The surface this binder covers on TsaE, a tRNA threonylcarbamoyladenosine biosynthesis protein from Betaproteobacteria, is made mostly of loops. A glycine-rich loop runs into the start of a helix, and neighbouring loops present aromatic and charged side chains. Against it lies a helical minibinder of 94 residues.

Target sequence: MASIVESDRDFELFLPDETATLEFATDFARALSPPCAIALHGELGAGKTTFVRGILRALGVDGVIKSPTYALVESYDTDIGEIHHLDAYRIESEDDFEARGGHEYFDGASVQLVEWPERIESFMPFDLHVRFVFERDGRRVFVARKGT

Starting binder: MSLAELGRAMTEAYIELKDEVEDVFAQGEPDPSEITDEDIDEALSLLEEAVRAIRRGEEPSPDLKRKAARAVIILYTVMEYGGDERLREIMRRR

Computed backbone of the complex, before any changes:
Amino acid sequence: MASIVESDRDFELFLPDETATLEFATDFARALSPPCAIALHGELGAGKTTFVRGILRALGVDGVIKSPTYALVESYDTDIGEIHHLDAYRIESEDDFEARGGHEYFDGASVQLVEWPERIESFMPFDLHVRFVFERDGRRVFVARKGT
Amino acid sequence: MSLAELGRAMTEAYIELKDEVEDVFAQGEPDPSEITDEDIDEALSLLEEAVRAIRRGEEPSPDLKRKAARAVIILYTVMEYGGDERLREIMRRR
Repeated sequence: MASIVESDRDFELFLPDETATLEFATDFARALSPPCAIALHGELGAGKTTFVRGILRALGVDGVIKSPTYALVESYDTDIGEIHHLDAYRIESEDDFEARGGHEYFDGASVQLVEWPERIESFMPFDLHVRFVFERDGRRVFVARKGT
Repeated sequence: MSLAELGRAMTEAYIELKDEVEDVFAQGEPDPSEITDEDIDEALSLLEEAVRAIRRGEEPSPDLKRKAARAVIILYTVMEYGGDERLREIMRRR
């Protein structure tokens, strides 16, 4: 676990429940170093929001953690600097992303956690891809430095 | 219905009802601790109705769209705040 983010190797992990997801998020957060752009993949309810909440809590964020769907982004000051949680679903093009100010959140100094990354991955690079899938009675998470 | 099937249904509804879902989010996210079993049961019924219409290529009524958008947010919240077993139990009874 200590080398999850520092490893060049892809890996996967079975997450039987929310506690397991939060423990994984805590370990992930402890290994996280800015700058880092992270693509979050998966169906609604598959664990992406739990994962984000776990990371932010582990890094000192208290209080309400809101979905960014409404506003494109929700930003947090954390123990490792700013983390930007983006929902890219409504982004239709690079021009649209620029018009919404999206590029300012990829500043080379912060962490980005991006939902619906496929809407922007053709023009925004990601350092990590984290994919949640439903599996049997829980979920499985896949972490890779390359998409898919 | 399984949790995987529920996740797919919510995703289909979210894609088709994005504007309605965002309008509900703008009004405030629900408190997970205040969501009742009755809320969940109603949300499941509304989601099923909306998804059935969407899968047939039919336009849900404006009232159904708004209700289904709230249903998606309720079910999403329950799933993302440790409610898997609670959801399985309610779905099993249906």

Every structure and every change in binding described here is predicted, not measured. Each design is compared with the reference, the best design so far, which at first is the starting binder.

## Asp19 to tryptophan

The binder's Asp19, in helix 1, forms a salt bridge with the target's Arg90. What does D19W do? The design ranks lower. Tryptophan rests against Arg90, but that contact apparently does not repay the loss of the charge pair.

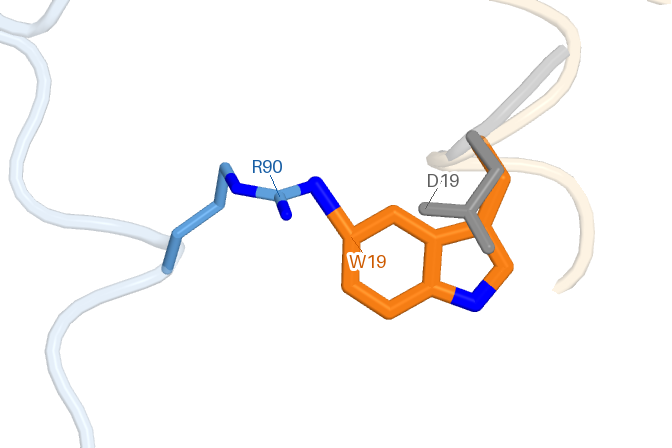
D19W beside the target's Arg90, with the old side chain gray, the new one orange and the target blue. Only one of the repeated predictions is pictured each time, with dashes for its possible hydrogen bonds; only those that persist from model to model count as bonds in the text.

## Glu80 to leucine

Glu80, in the binder's helix 3, lies against the target's Gly45, Gly47 and Thr49. It hydrogen-bonds to the backbone of Gly47 and Thr50 and to the Thr50 side chain, while its own backbone bonds to Thr50 and Arg53. How does E80L fare?

Predicted binding is far weaker. Leucine keeps only the contact with Thr49. Backbone amides at the start of a helix suit a carboxylate, and a hydrocarbon probably leaves them unsatisfied.

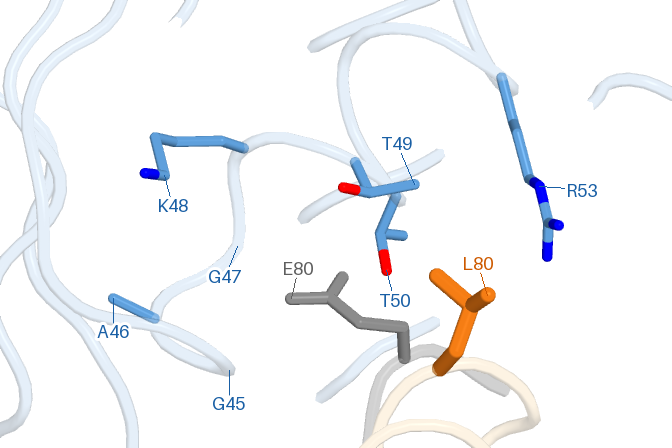
E80L with target residues Gly45 to Thr50 and Arg53.

## Glu29 to phenylalanine

From a binder loop, Glu29 touches the target's Ser67 and hydrogen-bonds to its backbone. What follows from E29F? It ranks worse. Phenylalanine finds no lasting partner, and the binder's Phe25 also loses Ser67, which suggests that the hydrogen bond holds this stretch in place.

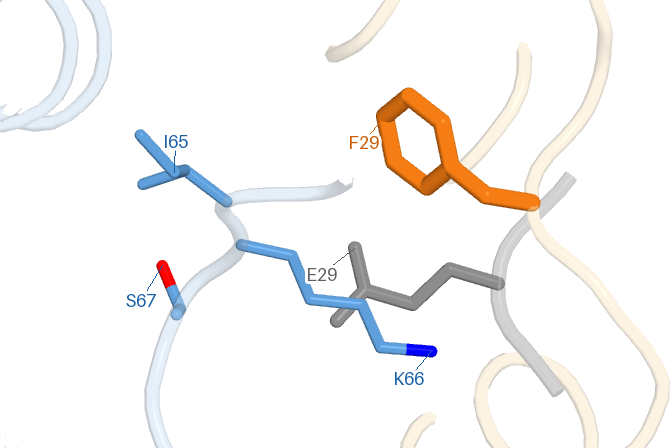
E29F with the target's Ile65, Lys66 and Ser67.

## Gly7 to tryptophan

The binder's Gly7, in helix 1, only grazes the target's Glu43, Leu44 and Phe134. What happens with G7W? The design ranks far lower, and the binder can no longer be placed reliably on the target. There are no contacts to interpret, but the indole is probably too large for the space.

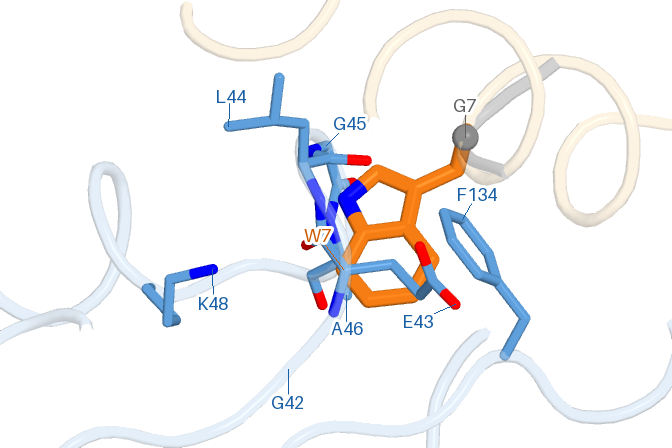
G7W laid onto the reference's pose, with target residues including Glu43, Leu44 and Phe134.

## Glu80 to arginine

E80R reverses the charge of the binder residue bonded to the target's Gly47 and Thr50 backbone. Where does it rank? Far below the reference. Arginine touches only Thr49, and the binder's Phe25 and Tyr76 lose their packing against the target's Ser67 and Thr49, respectively. A long cation likely makes a poor partner for a site lined with hydrogen-bond donors.

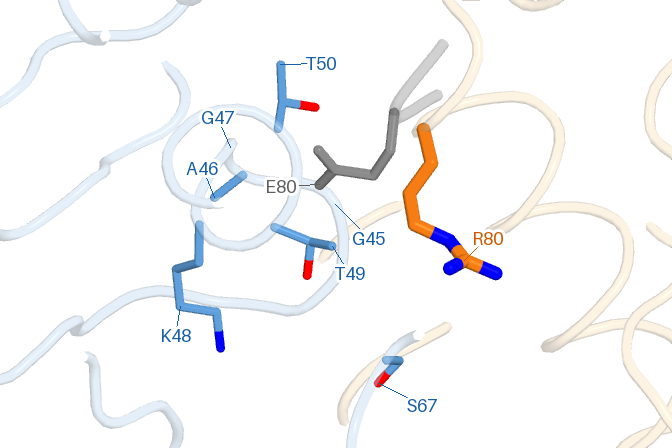
E80R with target residues Gly45 to Thr50 and Ser67.

## Arg8 to lysine

Arg8, in the binder's helix 1, just brushes the target's Glu43. Does R8K make a difference? Predicted binding is about the same, and the reference stays. Lysine brushes Glu43 too, while the binder's Thr11 gains contact with it and Phe25 loses the target's Ser67. Either cation seems to serve at this marginal contact.

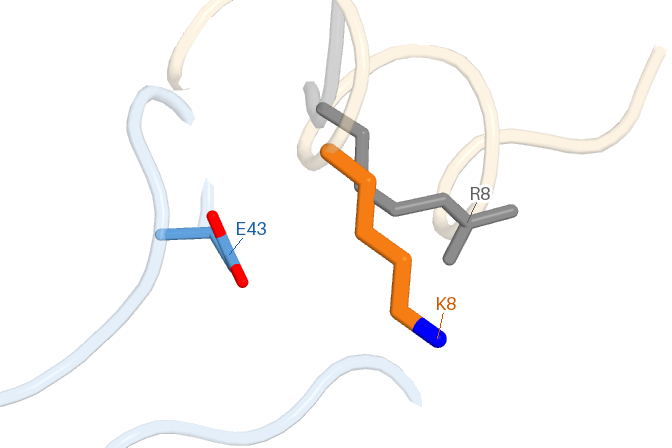
R8K beside the target's Glu43.

## Glu80 to glutamine

E80Q keeps the shape of the binder side chain that meets the target's Gly45, Gly47, Thr49 and Thr50, but removes its charge. What is the result? The design ranks worse. Glutamine retains the Thr49 contact and its own backbone bond to Arg53, but loses the bonds to Gly47 and Thr50. Shape alone appears insufficient here.

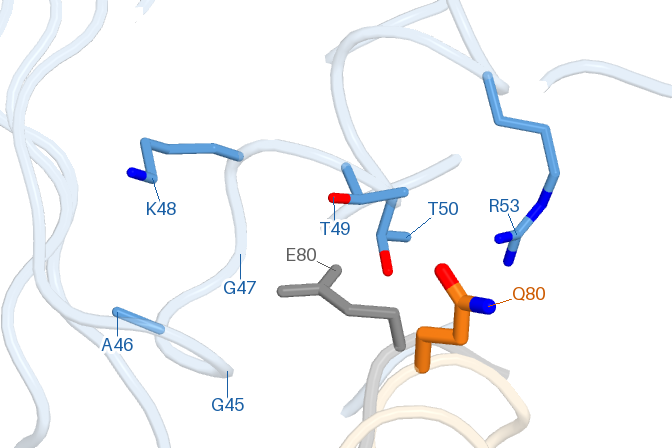
E80Q with target residues Gly45 to Thr50 and Arg53.

## Gly7 to serine

What if G7S adds a hydroxymethyl group where the binder's glycine skims the target's Glu43, Leu44 and Phe134? Predicted binding is stronger, and this design becomes the reference.

Ser7 hydrogen-bonds to Glu43 and the Leu44 backbone, and sits against Phe134. Elsewhere, the binder's Thr11 gives up its bond to Glu43, and Ile15 its contact with the target's Tyr89. Serine is probably small enough to fit where tryptophan cannot, while still reaching polar partners.

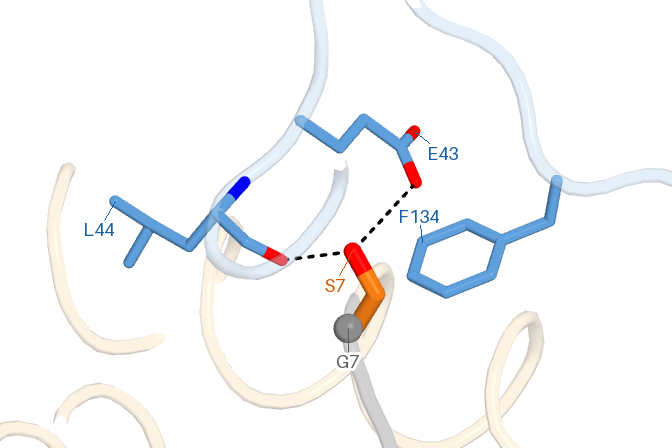
G7S with the target's Glu43, Leu44 and Phe134.

## Arg8 to tyrosine

R8Y puts an aromatic ring where the binder's arginine lightly meets the target's Glu43. Which way does the ranking go? The design ranks lower. Tyrosine makes no stable target contact, and the binder's Ile15 loses the target's Trp116. Since lysine is tolerated, a positive charge near Glu43 may help even without a close pairing.

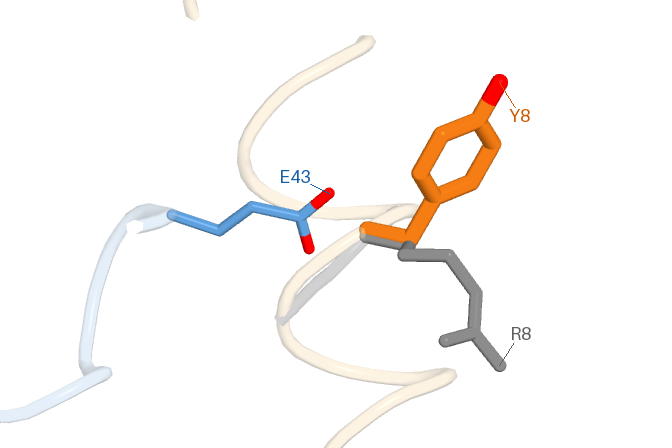
R8Y beside the target's Glu43.

## Met79 to tyrosine

The binder's Met79, in helix 3, nestles against the target's Gly45 and Phe134. How does M79Y compare? Predicted binding is weaker. Tyrosine keeps both contacts, but its neighbour Glu80 loses touch with the target's Gly45 and Gly47, including the Gly47 backbone bond. The rigid ring may nudge the glutamate out of its seat.

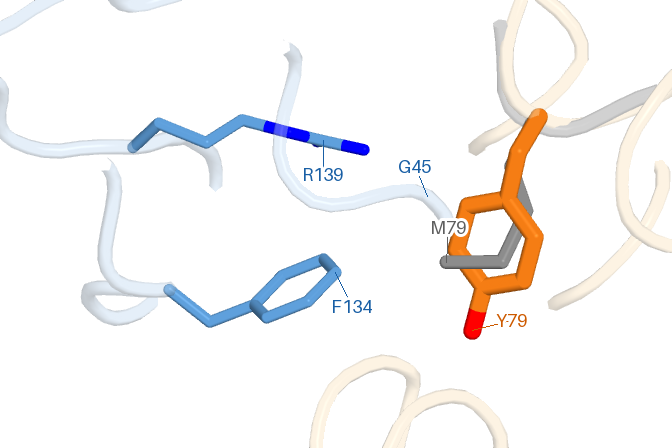
M79Y with the target's Gly45, Phe134 and Arg139.

## Glu80 to aspartate

The binder's Glu80 reaches the target's backbone at Gly47 and Thr50. What does E80D do, with the same charge on a shorter chain? It ranks worse. Aspartate keeps the Thr50 bonds and gains a salt bridge with the target's Arg53, but no longer touches Gly45 or Gly47. Reach seems to matter alongside charge.

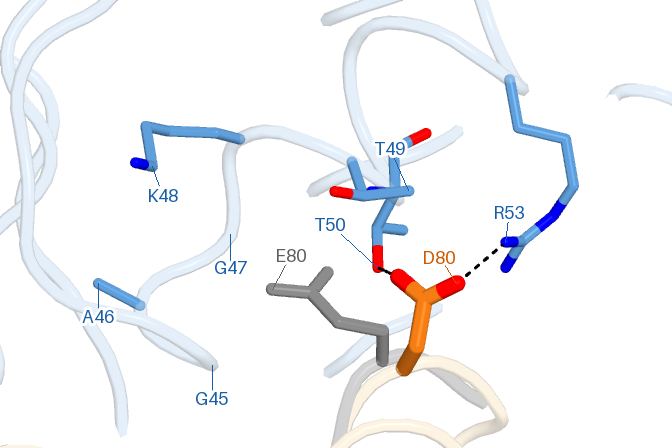
E80D with target residues Gly45 to Thr50 and Arg53.

## Ser7 to glutamine

The binder's Ser7 bonds to the target's Glu43 and Leu44 and touches Phe134. What comes of S7Q, another polar side chain? The design ranks far worse, with no dependable model of the complex. Taken with tryptophan, this suggests a size limit that polarity cannot overcome.

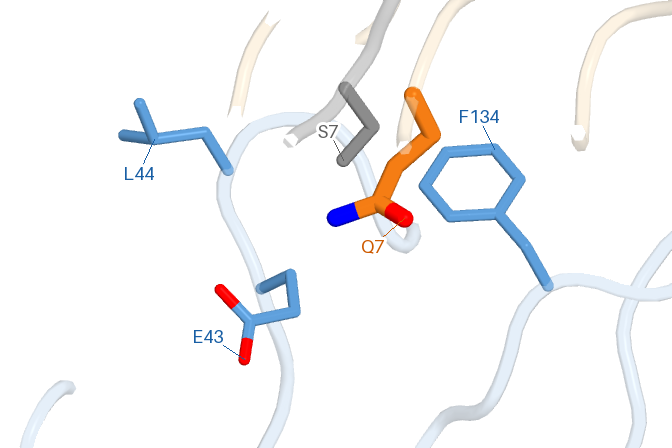
S7Q with the target's Glu43, Leu44 and Phe134.

## Arg88 to phenylalanine

In the binder's helix 4, Arg88 lies along the target's Asp137 and hydrogen-bonds to its backbone. How does R88F turn out? Predicted binding is much weaker. Phenylalanine makes only glancing contact with the target's Arg136. The ring has no donor for a backbone carbonyl, so helix 4 probably loses a tether to this loop.

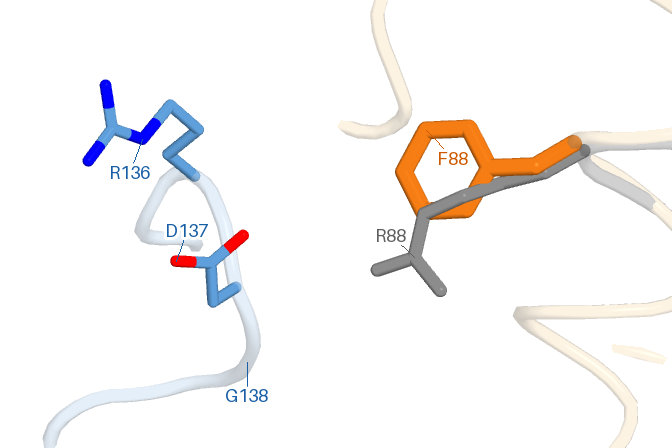
R88F with the target's Arg136, Asp137 and Gly138.

## Lys18 to tyrosine

In the reference, Lys18 of the binder's helix 1 touches the target's Tyr89 and forms a salt bridge with Glu92. What does K18Y bring? The design ranks higher and becomes the reference, now carrying G7S/K18Y.

Tyr18 settles against the target's Thr69, Tyr89 and Arg90 and hydrogen-bonds to Asp87. A broad ring with a polar tip appears to outweigh both the salt bridge and a lost contact between the binder's Glu22 and the target's Tyr70.

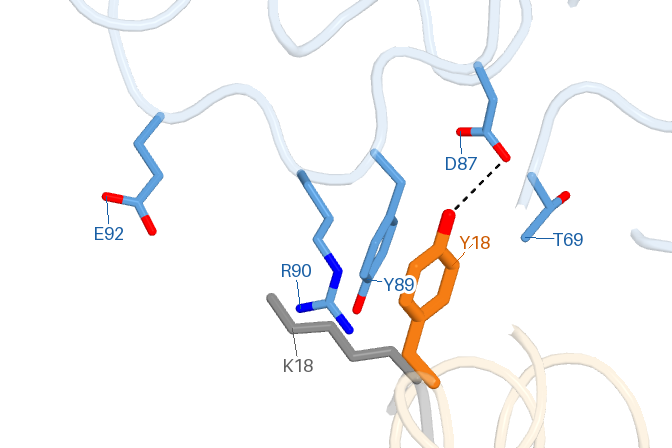
K18Y with the target's Thr69, Asp87, Tyr89, Arg90 and Glu92.

## Tyr14 to histidine

One helical turn away, the binder's Tyr14 leans on the target's Leu44 and Trp116 and hydrogen-bonds to Thr69. Where does Y14H land? It ranks far lower. Histidine keeps only Leu44, and the binder's Phe25 and Glu29 both let go of the target's Ser67. The smaller ring likely cannot span the site, with effects that travel along the helix.

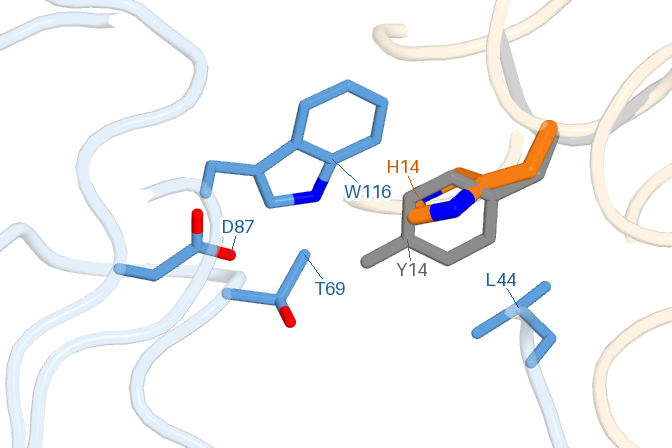
Y14H with the target's Leu44, Thr69, Asp87 and Trp116.

## Glu80 to asparagine

The binder's Glu80 now bonds to the target's backbone at Gly47, Thr49 and Thr50. What about E80N? Predicted binding is far weaker. Asparagine touches Thr49, but bonds to Thr50 and Arg53 only through its own backbone. The binder's Tyr14 and Tyr18 also lose their hydrogen bonds. Giving up both charge and length plausibly costs more than giving up either alone.

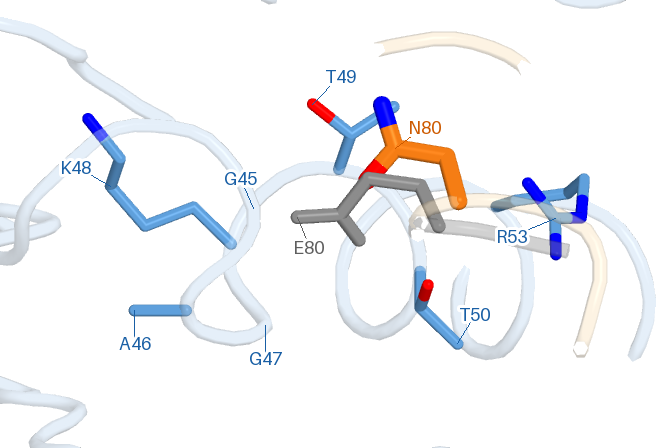
E80N with target residues Gly45 to Thr50 and Arg53.

## Tyr81 to isoleucine

Tyr81, in the binder's helix 3, rests against the target's Arg53 and hydrogen-bonds to it. How does Y81I fare? It ranks much worse. Isoleucine loses Arg53 and only skims the target's Glu18, while the binder's Ser7 and Tyr14 lose bonds to the target's Glu43 and Thr69, respectively. The arginine probably favors a flat ring and a hydroxyl over a branched hydrocarbon.

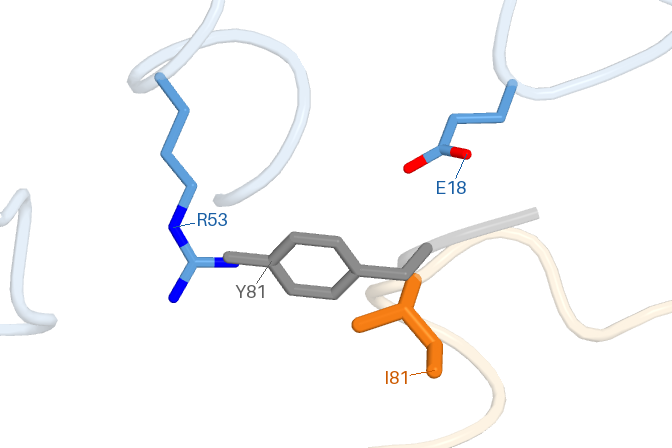
Y81I with the target's Glu18 and Arg53.

## What this target wants

The best design is G7S/K18Y, which ranks far higher than the start and has a confidently predicted interface.

Final binder: MSLAELSRAMTEAYIELYDEVEDVFAQGEPDPSEITDEDIDEALSLLEEAVRAIRRGEEPSPDLKRKAARAVIILYTVMEYGGDERLREIMRRR

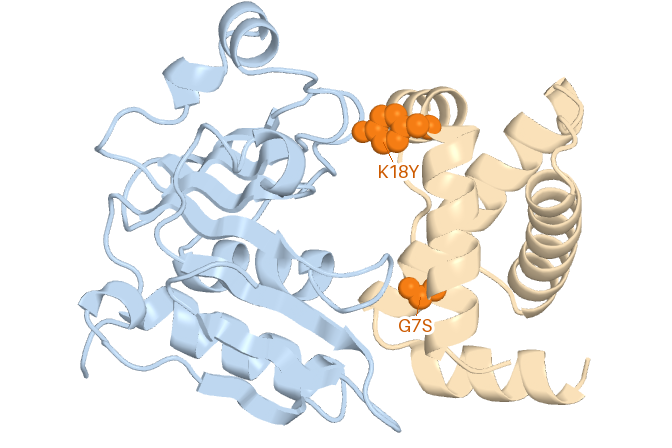
The final complex, with the target pale blue, the binder pale orange and the side chains changed by G7S/K18Y as orange spheres.

Along the binder's helix 1, the predictions favor a small polar serine at position 7, facing the target's Glu43 and Leu44, and tyrosines at 14 and 18, which combine packing with hydrogen bonds. They also favor a cation at 8, aspartate at 19 for the target's Arg90, and glutamate at loop position 29 for the target's Ser67.

In helix 3, they favor glutamate at 80, whose charge and length both seem needed to engage the target's backbone from Gly47 to Thr50. Flexible Met79 and aromatic Tyr81 flank it, and the binder's Arg88 ties helix 4 to the target's Asp137.

The predictions argue against large side chains at 7, against every replacement tried at 80, and against shrinking the tyrosines at 14 and 81. Added aromatic bulk is no general remedy either: among the edits that introduce a ring, only the one at 18 strengthens predicted binding, and there the ring finds both a surface to lie on and a partner for its hydroxyl.